The starting design is an antibody Fv modelled against an acylphosphatase from Methanosarcinales, where it lies across a mostly helical surface and the adjoining loops.

Target: MDGRYYNVTVTGDVQDIGFRNFIESTANLYHVRGYVFNDPDGSVRMLCGGSVESVNELFHAIQTRAPPGISIGQFVKDEIITDIDLNIPSEFLKLGTDEIADIGRKLEGC

Starting design: VH: EVQLQQSGPELVQPGASVKISCKTSGYTSTTNLFHWVKQSHGKSLEWIGGINLSDGKTSYKQSFKDKATLTVDKSSSTAYMELNSLTSEDSAVYYCATALGLYWGQGTLVTVSA VL: DILLTQSPAILSVSPGERVSFSCRASQSVDVNLHWFQQRINGSPRLLIEYISKLLSGIPSRFSGSGSGTDFTLTINSVESEDIADYYCQQLKNRGSTFGSGTKLEIK

Numbering runs sequentially along each chain. All structures and changes in binding here come from computation, not experiment.

Heavy Leu33, heavy Leu100 and light Leu91 cover target Leu29 and Tyr30. Heavy CDR-H3 and light Glu49 meet target Arg65, while light Tyr50 rests on target Phe22 and Pro67. Heavy CDR-H2 makes polar contacts around target Ser54.

## Mutant 1: heavy 102

Heavy Leu102, in CDR-H3, lies against target Arg65. What follows from heavy L102D?

Computed binding goes down sharply, and no reliable pose emerges. Aspartate could in principle pair with arginine, but leucine's nonpolar contact probably matters more, and light Glu49 already supplies a negative partner.

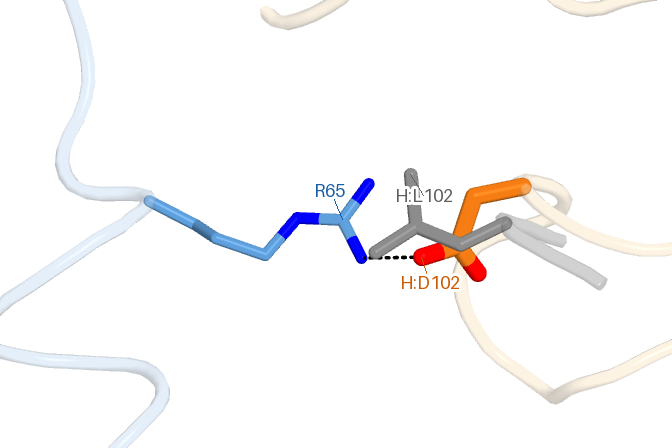
Heavy L102D beside target Arg65, with the old side chain gray, the new one orange and the target's residues blue. Only one of the repeated predictions is pictured each time, with dashes for its possible hydrogen bonds; the text follows the consensus of the predictions, so the two can differ.

## Mutant 2: heavy 52, light 32 and 94

Heavy Asn52 hydrogen-bonds to target Ser54 and the Tyr30 backbone. Light Asn32 grazes target Ser25, and light Arg94 bonds to the target Asn28 backbone and touches His31. How do heavy N52L, light N32Q and light R94H fare together?

The combination is predicted to be tolerated, with no real gain, and is not kept. Heavy Leu52 rests on target His31 and light Gln32 bonds to target Ser25 and Thr26, but light His94 makes no lasting contact. Heavy Leu100 and Leu102 also stop packing against target Arg65. Gains and losses may roughly cancel.

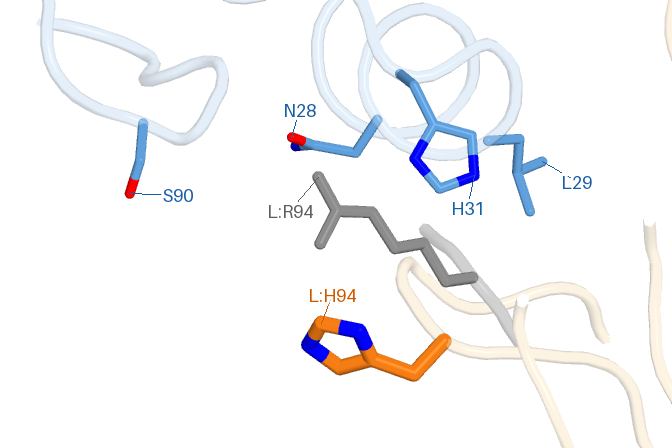
Light R94H near target Asn28, Leu29 and His31.

## Mutant 3: light 50

Light Tyr50, in CDR-L2, sits against target Phe22 and Pro67. What does light Y50I do?

The model finds this mutant far less likely to bind and cannot place it confidently. Isoleucine is hydrophobic, but probably cannot replace the broad, flat face that tyrosine offers those target rings.

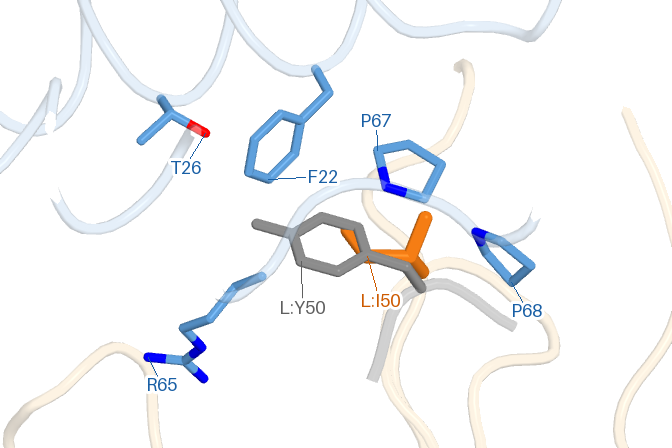
Light Y50I with target Phe22 and Pro67.

## Mutant 4: heavy 100

Heavy Leu100, in CDR-H3, contacts target Tyr30 and Arg65. What is the effect of heavy L100F?

Predicted affinity is much lower, with no dependable pose. The space between these target side chains may suit leucine but not a larger, rigid ring.

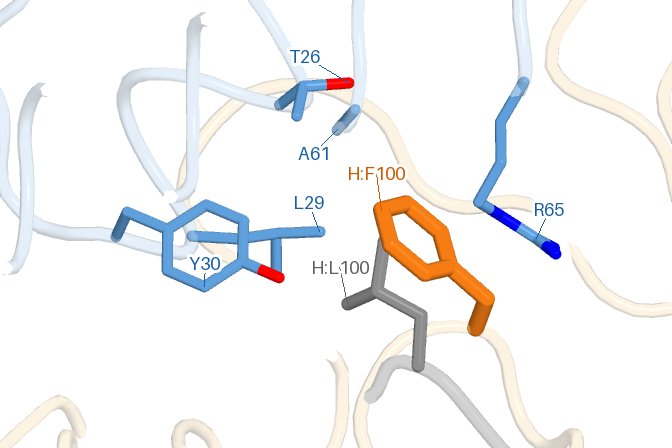
Heavy L100F among target Leu29, Tyr30 and Arg65.

## Mutant 5: light 50

How does light Y50E compare with the tyrosine lying on target Phe22 and Pro67?

It is predicted to be severely damaging, and the complex becomes uncertain. Glutamate removes the ring and brings charge to a nonpolar patch, which nearby target Arg65 apparently cannot make up for.

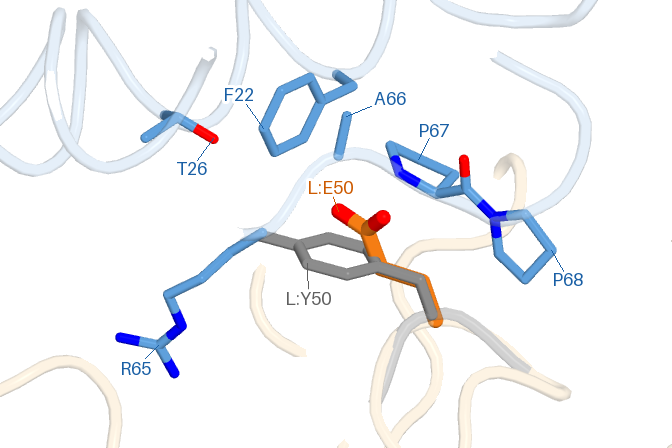
Light Y50E, overlaid on the earlier pose, near target Phe22, Arg65 and Pro67.

## Mutant 6: heavy 33

Heavy Leu33, in CDR-H1, covers target Leu29 and Tyr30. What happens with heavy L33V?

Predicted binding is greatly reduced, and no convincing pose remains. Valine is shorter and branches closer to the backbone, so it may fail to reach this hydrophobic pair.

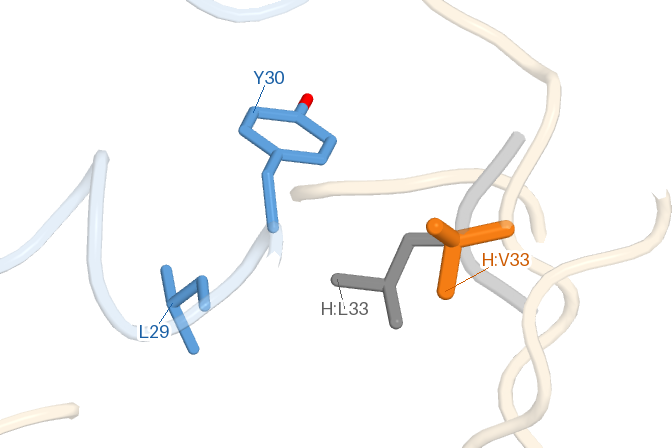
Heavy L33V, overlaid on the earlier pose, with target Leu29 and Tyr30.

## Mutant 7: heavy 52 and 54, light 32

Heavy Asn52 bonds to target Ser54 and the Tyr30 backbone. Heavy Ser54 bonds to target Ser51 and Ser54 and touches Glu53, while light Asn32 just brushes target Ser25. What comes of heavy N52L, heavy S54D and light N32F?

Computed binding goes up, making this the best design so far. Heavy Leu52 packs against target Tyr30 and His31, light Phe32 spreads over target Asn21, Phe22 and Ser25, and light Asp30 gains a hydrogen bond to target Asn21. Heavy Asp54 keeps the bond to target Ser51 but sits near the like charge of Glu53. Added packing plausibly explains the gain, though no single mutation can be credited.

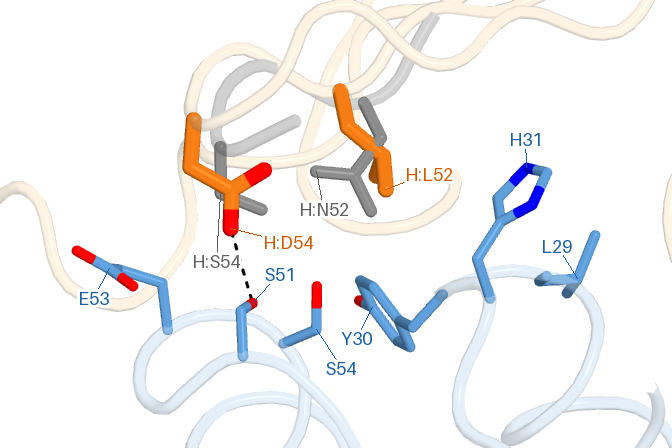
Heavy S54D and N52L with target Tyr30, His31, Ser51 and Glu53.

## Mutant 8: heavy 100, light 93 and 94

Heavy Leu100 contacts target Tyr30 and Arg65. In CDR-L3, light Asn93 bonds to target Ser25 and Asn28, and light Arg94 to target Asn28 and His31. Where do heavy L100E, light N93Y and light R94Q lead?

Predicted affinity is far lower, and the antibody adopts a different pose. Light Tyr93 now lies on target Ile84 and Leu86, light Gln94 meets target Asp85, Asn87 and Cys110, and heavy Glu100 only skims target Gly104. Losing both leucine packing and polar contacts may have undone the original fit.

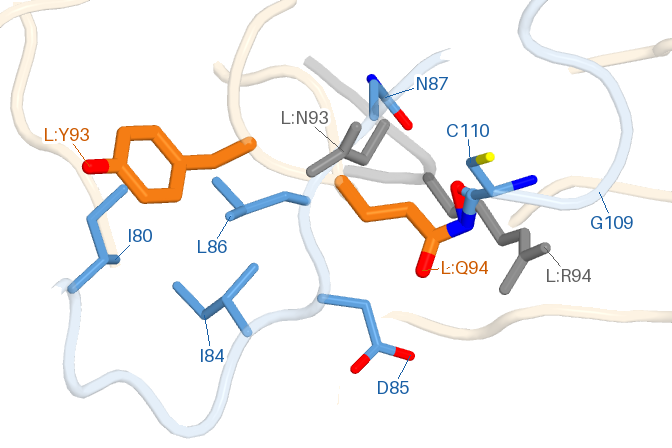
Light R94Q and N93Y near target Ile84, Asp85 and Leu86, with the old binder overlaid on the new pose.

## Mutant 9: light 31

In the best design so far, light Val31 in CDR-L1 makes only glancing contact with target Gly18 and Pro67. What does light V31I change?

This mutation is predicted to be advantageous and is carried forward. Isoleucine settles against target Gly18, Phe22 and Pro67, its extra carbon probably filling a small nonpolar gap.

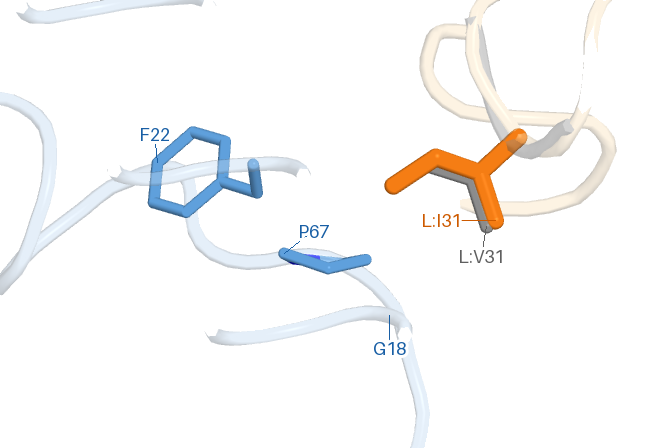
Light V31I with target Gly18, Phe22 and Pro67.

## Mutant 10: light 50

Light Tyr50 still rests on target Phe22 and Pro67. How does light Y50D fare?

Computed binding goes down steeply, leaving no trustworthy pose. As with isoleucine and glutamate, loss of the aromatic ring is the likely cause.

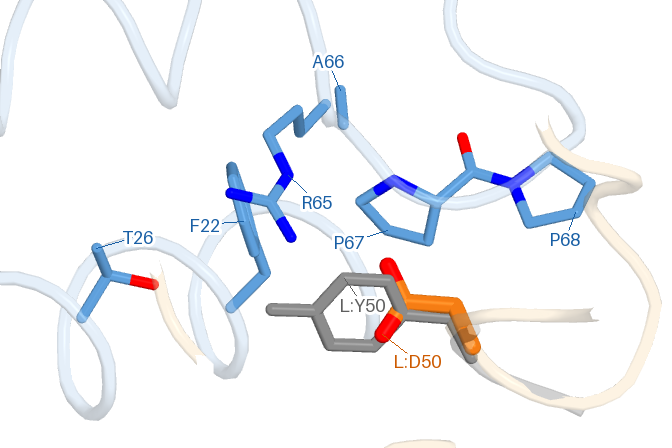
Light Y50D, overlaid on the earlier pose, near target Phe22 and Pro67.

## Mutant 11: heavy 52

Heavy Leu52, in CDR-H2, lies against target Tyr30 and His31. What results from heavy L52F?

The mutant is much less likely to bind, by the model, which settles on no clear pose. Both asparagine and leucine fit here, suggesting that phenylalanine is too bulky.

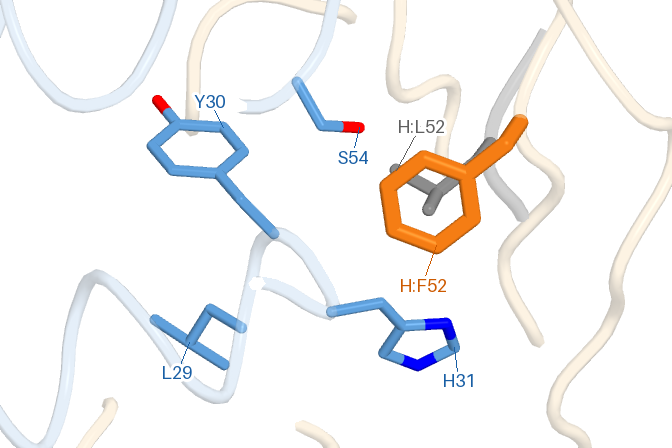
Heavy L52F beside target Tyr30 and His31.

## Mutant 12: light 31, 50 and 91

Light Ile31 and Tyr50 share target Phe22 and Pro67, with Ile31 also on target Gly18, and light Leu91 touches target Leu29. What do light I31S, Y50R and L91I do together?

Predicted binding is strongly reduced, and the pose is unresolved. Removing the tyrosine might suffice, given its other replacements, and serine likely uncovers more of the same patch. The effect of light L91I cannot be separated out.

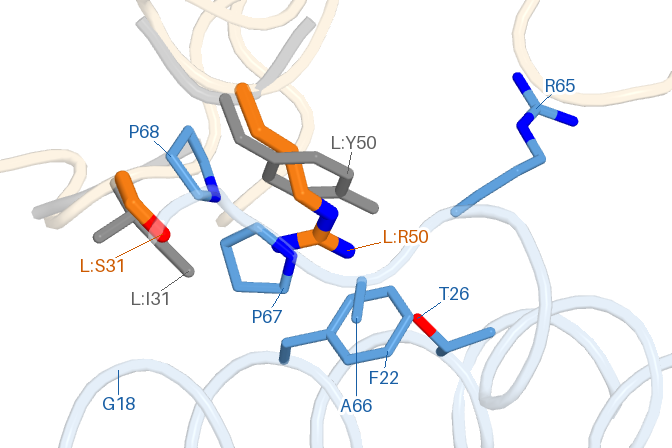
Light Y50R and I31S, overlaid on the earlier pose, with target Gly18, Phe22 and Pro67.

## Mutant 13: heavy 100, light 92 and 93

Heavy Leu100 contacts target Tyr30 and Arg65. Light Lys92 grazes target Ser25 and Leu29, while light Asn93 bonds through backbone to target Ser25 and touches Asn28. What follows from heavy L100F, light K92S and light N93A?

The set is predicted to be highly damaging, yielding no reliable complex. Heavy L100F had a similar effect alone, so this says little about the light mutations.

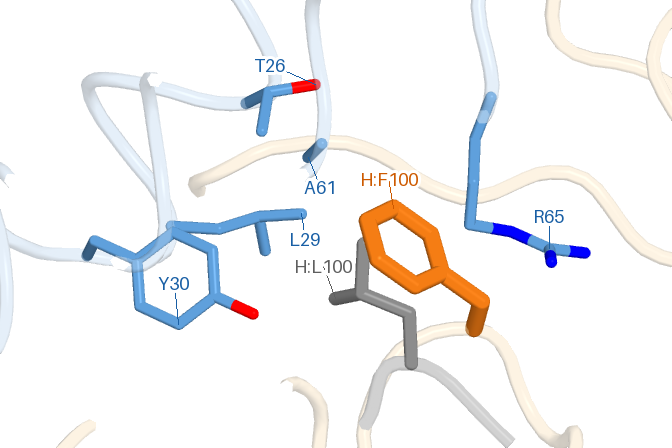
Heavy L100F with target Thr26, Tyr30 and Arg65.

## Mutant 14: heavy 30

Heavy Thr30, in CDR-H1, now only brushes target Glu57. What is the effect of heavy T30F?

Predicted affinity is higher, and this becomes the best design so far. The ring lies against target Glu57 and His60, probably covering helix surface that threonine left exposed.

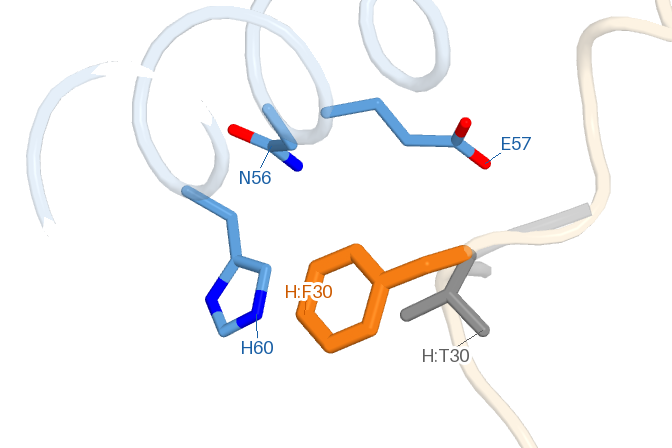
Heavy T30F near target Glu57 and His60.

## Mutant 15: heavy 54 and 100, light 49

Heavy Asp54 bonds to target Ser51 beside Glu53, heavy Leu100 contacts target Tyr30 and Arg65, and framework residue light Glu49 forms a salt bridge with that arginine. How do heavy D54H, heavy L100W and light E49Q fare?

Computed binding goes down heavily, with no credible pose. Tryptophan may crowd the site as phenylalanine seemed to, and glutamine cannot keep the salt bridge. Either could outweigh any relief of repulsion from target Glu53.

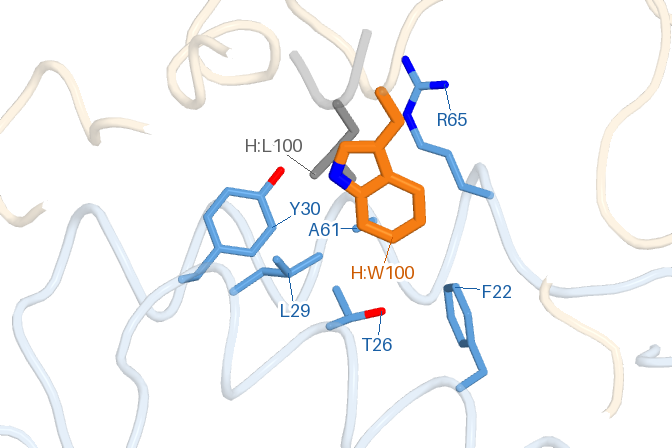
Heavy L100W among target Leu29, Tyr30 and Arg65.

## Mutant 16: heavy 29

Heavy Ser29, in CDR-H1, has no persistent contact with the target. What does heavy S29L do?

Predicted binding is essentially unchanged, and the mutation is not kept. Leucine only skims target Glu57, probably too little contact to matter.

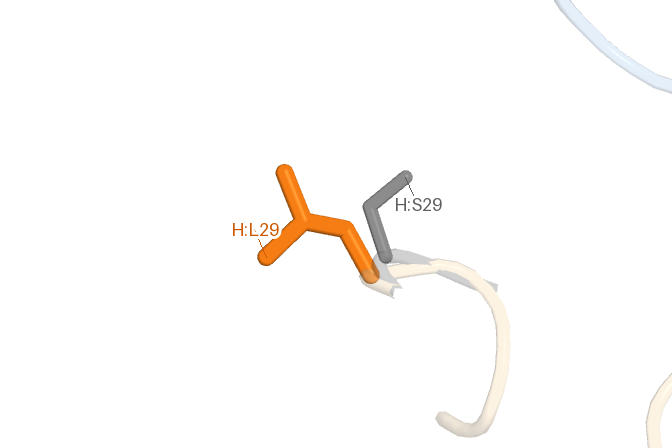
Heavy S29L, with no target residue close enough to be drawn.

## What this target wants

The best design overall carries heavy T30F, N52L and S54D with light V31I and N32F. It has a confidently modelled interface and is predicted to bind far better than the start.

Final design: VH: EVQLQQSGPELVQPGASVKISCKTSGYTSFTNLFHWVKQSHGKSLEWIGGILLDDGKTSYKQSFKDKATLTVDKSSSTAYMELNSLTSEDSAVYYCATALGLYWGQGTLVTVSA VL: DILLTQSPAILSVSPGERVSFSCRASQSVDIFLHWFQQRINGSPRLLIEYISKLLSGIPSRFSGSGSGTDFTLTINSVESEDIADYYCQQLKNRGSTFGSGTKLEIK

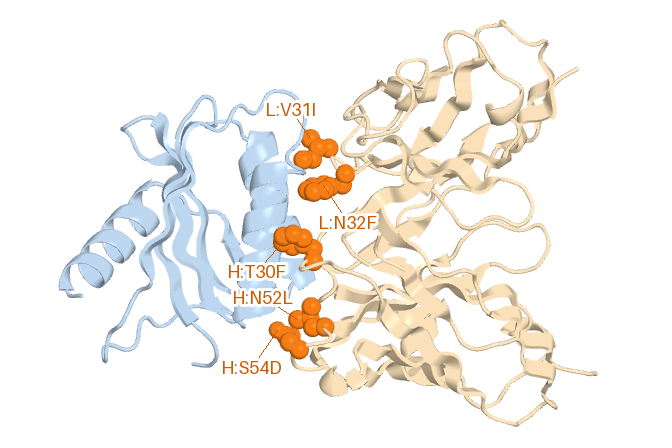
The whole final complex, with the target pale blue, the binder pale orange and side chains that differ from the start as orange spheres.

The predictions favor closely fitted nonpolar contacts at the center: leucines at heavy 33, 100 and 102 against target Leu29, Tyr30 and Arg65, and an aromatic ring at light 50 against target Phe22 and Pro67. Around these, they favor more packing where contact is slight, with isoleucine at light 31 and phenylalanine at heavy 30. Heavy Leu52, heavy Asp54 and light Phe32 are supported as a group. The salt bridges from light Glu49 to target Arg65 and heavy Lys74 to target Glu53 persist in the final model, though neither was tested alone.

The predictions argue against replacing the ring at light 50, shortening heavy 33, placing aspartate at heavy 102, or putting aromatic bulk at heavy 52 or 100.